# Editing a minibinder against a GCN5-related N-acetyltransferase

The target is a GCN5-related N-acetyltransferase from Methanofollis.

Target sequence: MAEEIRAGGLSLVPGTAADLTADRTALSVSLGAVVPAEWPPADLADALPVFLAWLTADPASTGWNLWYVVAGGTLVGSCGFLGRPSAEGEVEIGYGVLPAFRGRGYATAAAGALIGWAFAHPEVRRVTAQADPENRPSVRVLEKIGFVPDGAGDEGCVRFVLAGPDAQAT

Starting binder: SGFHYPPLTEEQLELALRLFAELPELRRKEAETSSEEEKEKYRKAAAEVVEEVKPLVAEYNAQFAEHRAKR

Structure prediction before any mutation:
């Protein structure tokens, strides 16, 4: 089971099925953090059924799904993977910070820490991401972490890739 | 940059939404009872929900993998 990750002033808490179905009060108790009224943001809310189904079917996949991003005792965002690494060693990361907390480096720090966690698993060869090229803040997060463009993604997005340490050695 | 996943089918979405309604309620009922026999009843009911969801997750995972391979 994945455990909490501490990264500077952030705590990354791996989500469980119980957390995903909790109301804000129960989630606040579970995280030990203030949960803002605008939680969850719409794009995360749309993804919750997928995460819940994955965690329900496979609780041992905890860590390869949603992670809560806590800064200074407040839930400020989420990051996570779209499932376990593929047979080719590929895992896709997503992230989002609540509007009130954007522009503080939280997405870069959270995604970077979670990527480090992923690469500590020997089966992970690379991490991918997608971003709308017009969403310059999201693209800058990927650039700061070291992702490079790698073709088309879904619906006008660009696919980005970050190779694991062994690939960078070549 | 949000989460990018293929849409769930109507059947998959309906099952996932049932998980939001049913599983927490079964867990709440288990927590509220002191009888180990009744706790086991609720655990079994929750396990049946999990078994119901597994084939739909497997189907969705195959759809997801196929979707990603087309790029």
């Amino acid at each position: 089971m994945a455990e909490e990750i501490r990264a500077g002033g952030l705590s990354l808490v791996p989500g469980t099925a119980a957390d995903l179905t909790a109301d804000r009060t129960a989630l606040s108790v579970s995280l030990g953090a203030v949960v803002p009224a605008e939680w969850p943001p719409a794009d995360l809310a749309d993804a919750l059924p997928v995460f819940l189904a994955w965690l329900t079917a496979d609780p041992a996949s905890t860590g390869w799904n949603l992670w809560y991003v806590v800064a200074g005792g407040t839930l400020v965002g989420s990051c996570g993977f779209l499932g376990r690494p593929s047979a080719e060693g590929e895992v896709e990361i997503g992230y989002g910070v609540l509007p009130a907390f954007r522009g503080r480096g939280y997405a870069t720090a959270a995604a970077g820490a979670l990527i480090g966690w992923a690469f500590a698993h020997p089966e992970v060869r690379r991490v991918t991401a997608q971003a709308d090229p017009e969403n310059r803040p999201s693209v800058r997060v990927l650039e700061k972490i070291g992702f490079v463009p790698d073709g088309a993604g879904d619906e006008g997005c660009v696919r980005f890739v970050l190779a694991g340490p062994d690939a960078q050695a070549t | 940059s949000g989460f990018h996943y293929p849409p769930l089918t109507e059947e998959q979405l309906e099952l996932a939404l049932r998980l939001f309604a049913e599983l927490p309620e079964l867990r709440r009922k288990e927590a509220e009872t002191s009888s180990e026999e009744e706790k086991e009843k609720y655990r079994k009911a929750a396990a049946e929900v999990v078994e119901e969801v597994k084939p739909l997750v497997a189907e969705y995972n195959a759809q997801f993998a196929e979707h990603r391979a087309k790029r």

Every structure and outcome here is computed by a structural model, so the effects are plausible predictions that have not been measured.

## Phenylalanine in place of His67

The first mutant puts phenylalanine in place of His67, late in the binder's second helix, and ranks about level with the starting binder. Histidine rests against the target's Asp154 and forms a hydrogen bond with it. Phenylalanine keeps the contact but cannot form the bond, which suggests that the bond adds little. The starting binder remains the working design.

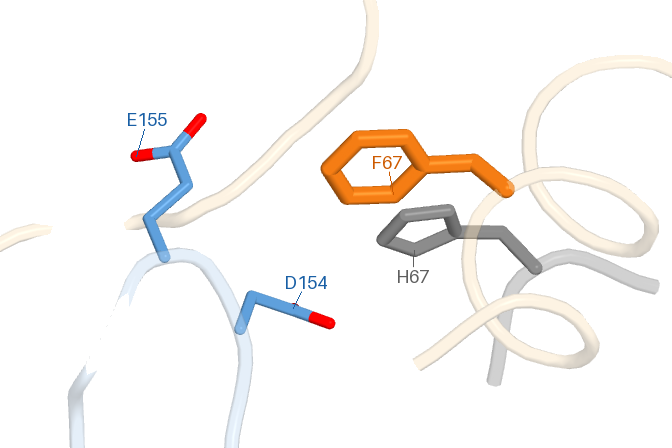
Phenylalanine in place of His67, with the old side chain in gray, the new one in orange and the target's Asp154 and Glu155 in blue. Here and below, any dashes link polar atoms that lie close in one sampled model; the description keeps to bonds found in a majority of the models.

## Threonine in place of Phe64

Threonine in place of Phe64, a turn earlier in the same helix, is predicted to impair binding. The phenylalanine ring lies against the target's Trp54 and Leu82, while the much shorter threonine finds no lasting partner. Some distant contacts also disappear, including those between the binder's Ser1 and the target's Tyr95. The likeliest cost is the uncovered hydrophobic patch, and Phe64 stays.

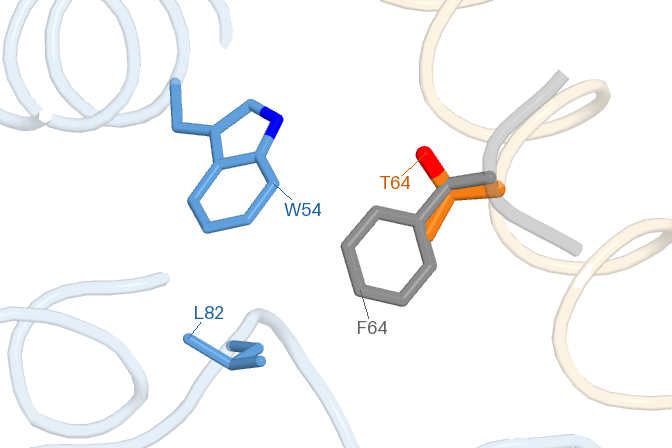
Threonine in place of Phe64, beside the target's Trp54 and Leu82.

## Leucine in place of Phe3

With leucine in place of Phe3, in the binder's N-terminal loop, the mutant scores far below the working design. Phe3 sits in a pocket formed by the target's Leu44, Phe51, Leu66, Cys79, Gly80, Leu82 and Gly94. With leucine there, the model cannot place the binder reliably. Since leucine is also hydrophobic, the pocket probably needs the size and flat shape of the ring. The edit is dropped.

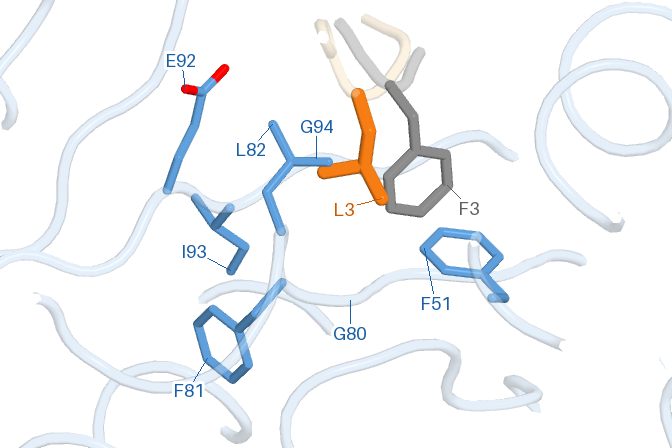
Leucine in place of Phe3, among target residues including Phe51, Gly80, Leu82 and Gly94.

## Methionine in place of Asn61

Methionine in place of Asn61, in the second helix, makes the design less likely to bind, by the model. Asparagine forms a hydrogen bond with the target's Trp54, whereas methionine only leans against it. The binder's Val53 also loses touch with the target's Ala57. A polar partner for the tryptophan seems more useful here than extra nonpolar surface, and the working design keeps Asn61.

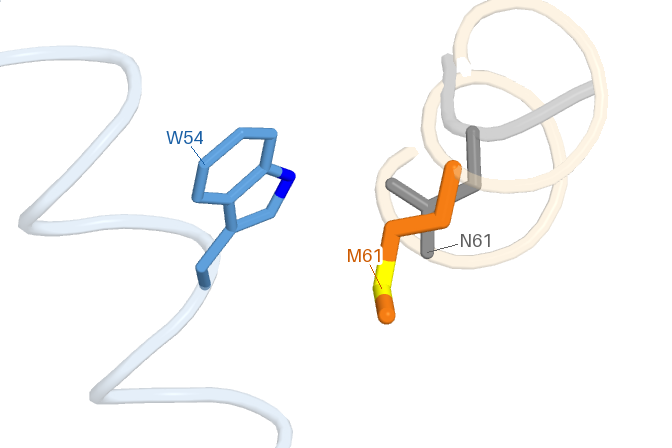
Methionine in place of Asn61, next to the target's Trp54.

## Glutamine in place of Phe3

Glutamine in place of Phe3 is predicted to diminish binding sharply. Where phenylalanine fills its pocket, this mutant has no dependable bound arrangement from which to read contacts. Burying a polar amide among the target's leucines and Phe51 would probably be costly, on top of losing the ring. Phe3 is retained.

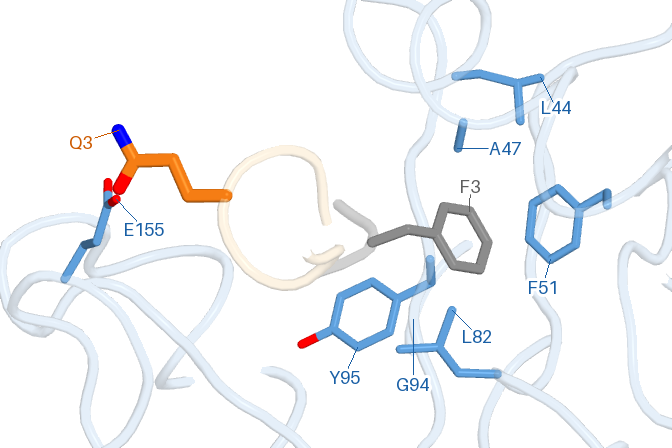
Glutamine in place of Phe3, overlaid on the earlier design's pose near the target's Leu44, Phe51, Leu82 and Gly94.

## Glutamate in place of Leu19

The mutant with glutamate in place of Leu19, in the first helix, ranks far lower than the working design. Leucine meets the target's Leu52, Ala53 and Thr56, but with glutamate the binder's position becomes uncertain. That uncharged surface offers little to compensate a carboxylate for shedding water, which may explain the result. The edit is discarded.

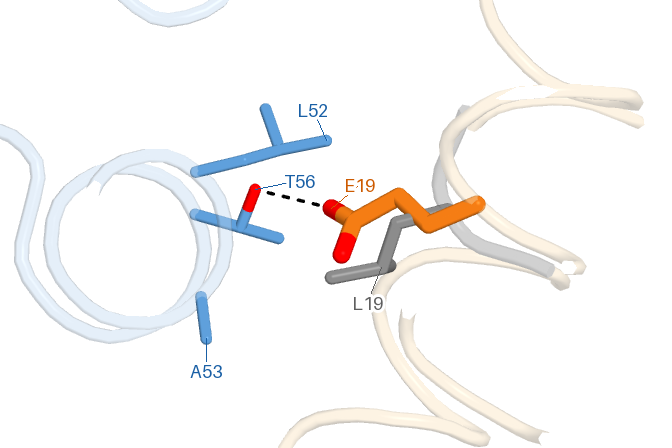
Glutamate in place of Leu19, with the target's Leu52, Ala53 and Thr56.

## Valine in place of Leu19

Valine in place of Leu19 leaves predicted binding essentially unchanged. The smaller side chain still reaches the target's Leu52 but gives up Ala53 and Thr56. Elsewhere, the binder's Leu17 picks up the target's Pro49, and its Phe64 slips off the target's Trp54. Position 19 thus appears to tolerate a smaller nonpolar group much better than a negative charge. The working design keeps leucine.

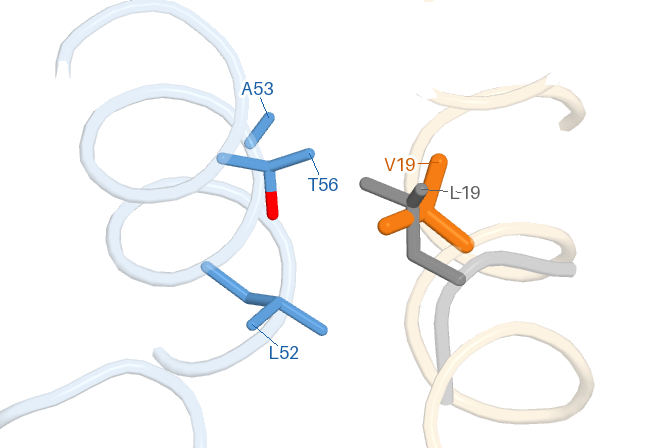
Valine in place of Leu19, with the target's Leu52, Ala53 and Thr56.

## Leucine in place of Phe3 and serine in place of Val50

Combining leucine in place of Phe3 with serine in place of the binder's Val50 is predicted to impair binding severely. Val50, in the second helix, normally touches the target's Thr56 while Phe3 occupies its pocket. The mutant yields no trustworthy complex. Leucine at position 3 already does comparable damage alone, so the effect of serine cannot be judged. Neither edit is kept.

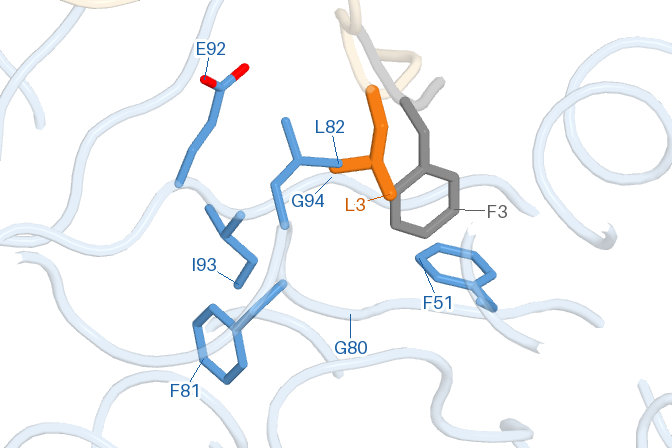
Leucine in place of Phe3 in the double mutant, near the target's Phe51, Gly80, Leu82 and Gly94.

## Proline in place of Arg68

With proline in place of Arg68, near the end of the second helix, the design is far less likely to bind, by the model. Arginine forms salt bridges with the target's Glu92 and Asp154, and the model cannot settle on a placement for the proline mutant. Proline both removes the positive charge and tends to break helices, so either effect could be responsible. Arg68 stays.

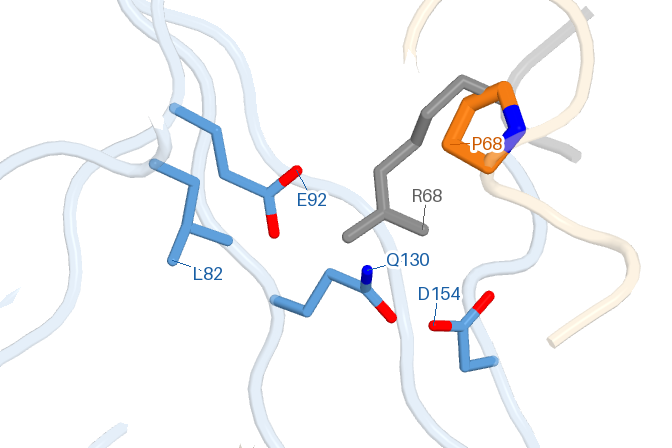
Proline in place of Arg68, overlaid on the earlier design's pose with the target's Leu82, Glu92, Gln130 and Asp154.

## Methionine in place of Leu8

Methionine in place of Leu8, in the loop leading to the first helix, is predicted to boost binding. Leucine touches only the target's Val50, while methionine reaches Pro49 as well. Farther away, the binder's Arg71 gains a salt bridge with the target's Asp154, and its Phe20 loses contact with the target's Thr21. The longer, more flexible side chain plausibly helps by covering more nonpolar surface. This mutant becomes the working design.

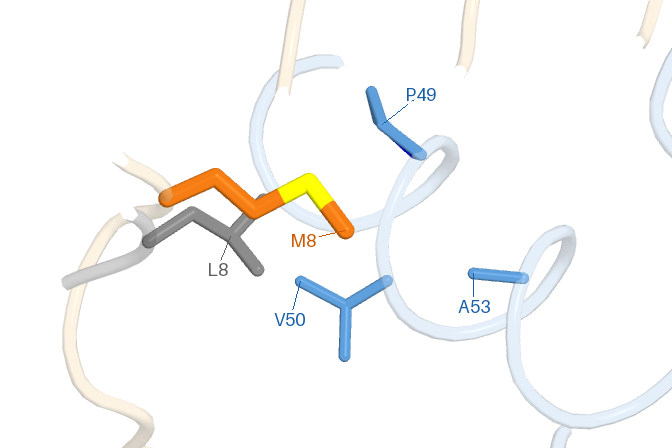
Methionine in place of Leu8, beside the target's Pro49, Val50 and Ala53.

## Proline in place of Ser1 and isoleucine in place of Leu23

A mutant with proline in place of Ser1 and isoleucine in place of Leu23 scores about the same as the working design. At the binder's N-terminus, serine touches the target's Tyr95 and uses its backbone to hydrogen-bond with Ser138. Proline nestles against the target's Tyr95, Ala131 and Ser138 and makes a backbone hydrogen bond with Tyr95, but the binder's Gly2 loses its own bond to that residue. These changes may cancel out. Position 23, in the first helix, only grazes the target's Thr56 with either side chain. Neither edit is carried forward.

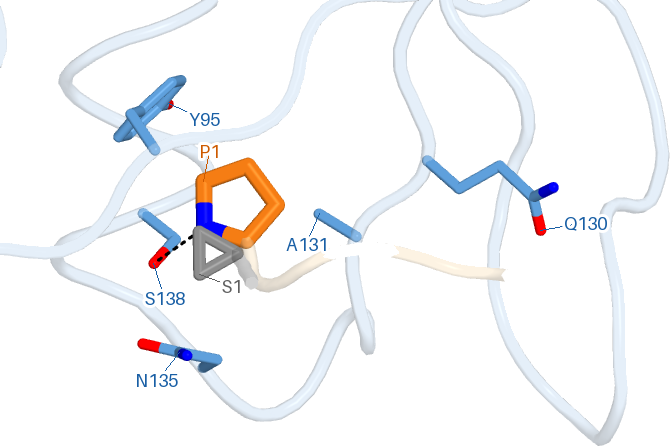
Proline in place of Ser1, among the target's Tyr95, Gln130, Ala131, Asn135 and Ser138.

## Valine in place of Tyr5

Valine in place of Tyr5, in the N-terminal loop, scores above the working design. Tyrosine hydrogen-bonds to the backbone of the target's Asp46 and Ala47 and lies against Ala47 and Val50. Valine gives up the bonds, keeps the nonpolar contacts and adds the target's Leu82. The binder's Phe3 now also reaches the target's Ser78, although Arg71 loses its salt bridge.

A compact aliphatic side chain may fit this surface better and let the loop settle, outweighing the lost hydrogen bonds. Val5 joins Met8 in the working design.

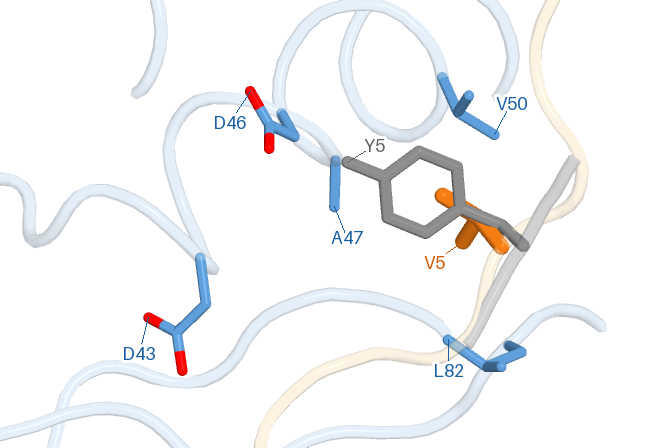
Valine in place of Tyr5, near the target's Asp46, Ala47, Val50 and Leu82.

## Leucine in place of Phe20 and methionine in place of Tyr60

The ranking hardly moves with leucine in place of Phe20 and methionine in place of Tyr60. In the first helix, Phe20 contacts the target's Thr21, Leu48, Pro49 and Leu52, while leucine shifts to Leu52, Ala53 and Thr56. In the second helix, methionine meets the target's Val50 and Trp54 just as tyrosine does.

Elsewhere in the binder, Ser1 gains hydrogen bonds and Pro6 reaches the target, while Val5, Met8 and Phe64 lose some contact. Neither replaced ring seems essential, at least in this combination. The working design is unchanged.

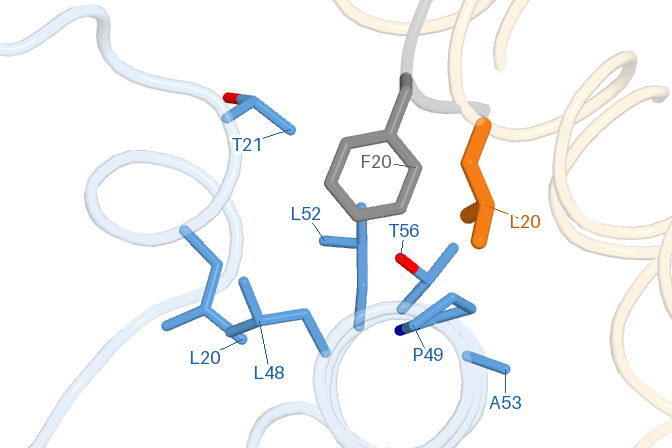
Leucine in place of Phe20, with target residues including Thr21, Pro49, Leu52, Ala53 and Thr56.

## Lysine in place of Phe3

Lysine in place of Phe3 ranks far lower than the working design. It makes none of the ring's pocket contacts and merely brushes the target's Gln130. The binder's Gly2 also loses its backbone hydrogen bond with the target's Tyr95, and a restored salt bridge from the binder's Arg71 to the target's Asp154 does not compensate. Together with the leucine and glutamine mutants, this points to a pocket that prefers a large, flat, nonpolar group. Phe3 stays.

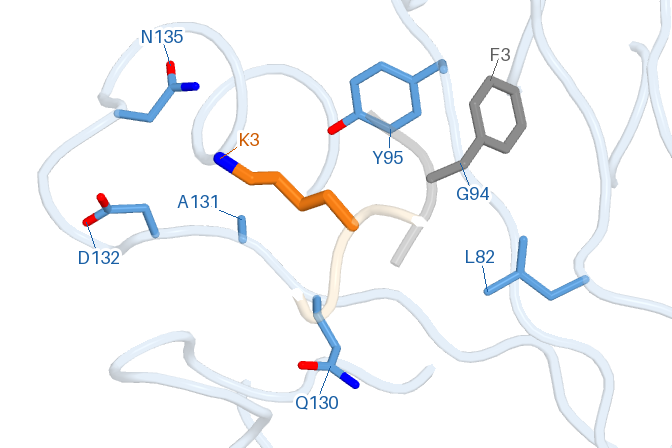
Lysine in place of Phe3, near the target's Leu82, Gly94, Tyr95 and Gln130.

## Leucine in place of Val5 and methionine in place of Pro24

Together, leucine in place of Val5 and methionine in place of Pro24 are predicted to improve binding. Leucine keeps the target's Val50 and Leu82, lets go of Ala47 and extends to Phe51 and Trp54. Methionine, in the first helix, touches the target's Thr21 as proline does. The binder's Ser1 also gains a hydrogen bond with the target's Ser138.

Leucine may fill the space beside the target's aromatic rings more fully, and removing a proline may steady the helix. Neither edit is tested alone, so the gain belongs to the pair, and both enter the working design.

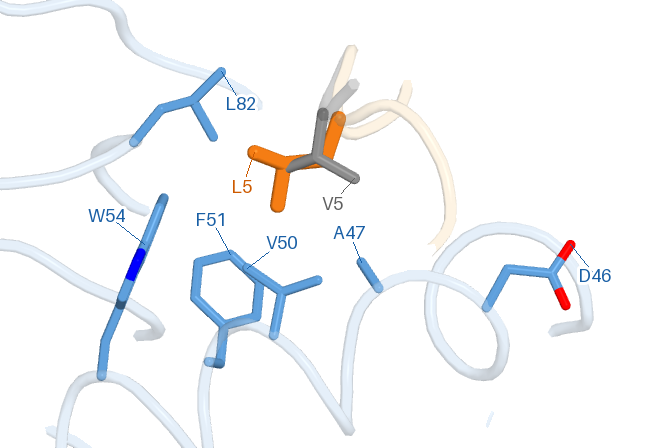
Leucine in place of Val5, among the target's Val50, Phe51, Trp54 and Leu82.

## Lysine in place of His4

Lysine in place of His4, in the N-terminal loop, scores on a par with the working design. Histidine rests against the target's Gln130 and hydrogen-bonds to its backbone. Lysine only skims that residue and others nearby, forming no salt bridge with the target's Glu92 or Asp154, and the binder's Ser1 loses its new bond to Ser138. The contacts do not explain why these losses cost so little. His4 is retained.

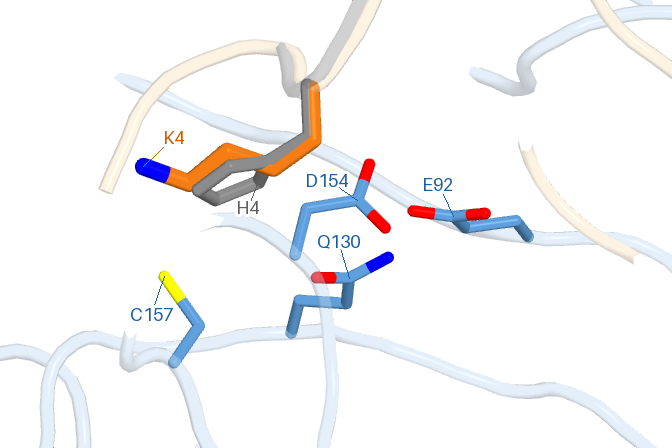
Lysine in place of His4, near the target's Glu92, Gln130, Asp154 and Cys157.

## The final design

The best design has leucine in place of Tyr5, methionine in place of Leu8 and methionine in place of Pro24. It ranks far higher than the starting binder, and the model is confident in its interface.

Final binder: SGFHLPPMTEEQLELALRLFAELMELRRKEAETSSEEEKEKYRKAAAEVVEEVKPLVAEYNAQFAEHRAKR

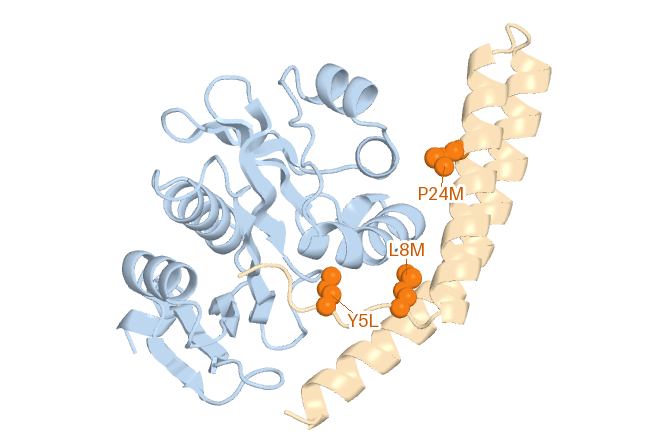
The whole final complex, with the target in pale blue, the binder in pale orange and the side chains that differ from the start as orange spheres.

## What this target wants from a binder

Above all, the predictions favor phenylalanine at binder position 3, in the pocket around the target's Phe51 and Leu82. Nearby, they favor an aliphatic side chain over tyrosine at position 5, and methionine at position 8 to cover the target's Pro49 and Val50. Leu5 and Met24 are supported as a pair.

Along the second helix, the model prefers Asn61 as a hydrogen-bond partner for the target's Trp54, the bulky Phe64 against Trp54 and Leu82, and Arg68 facing the acidic Glu92 and Asp154. In the first helix, position 19 accepts either leucine or valine. Binder positions 1, 4, 20, 23, 60 and 67 tolerate the edits tried, some only tested in pairs.

The predictions argue most strongly against leucine, glutamine or lysine at position 3, a negative charge at 19 and proline at 68. They also disfavor shrinking Phe64 to threonine and trading the hydrogen bond of Asn61 for a nonpolar contact.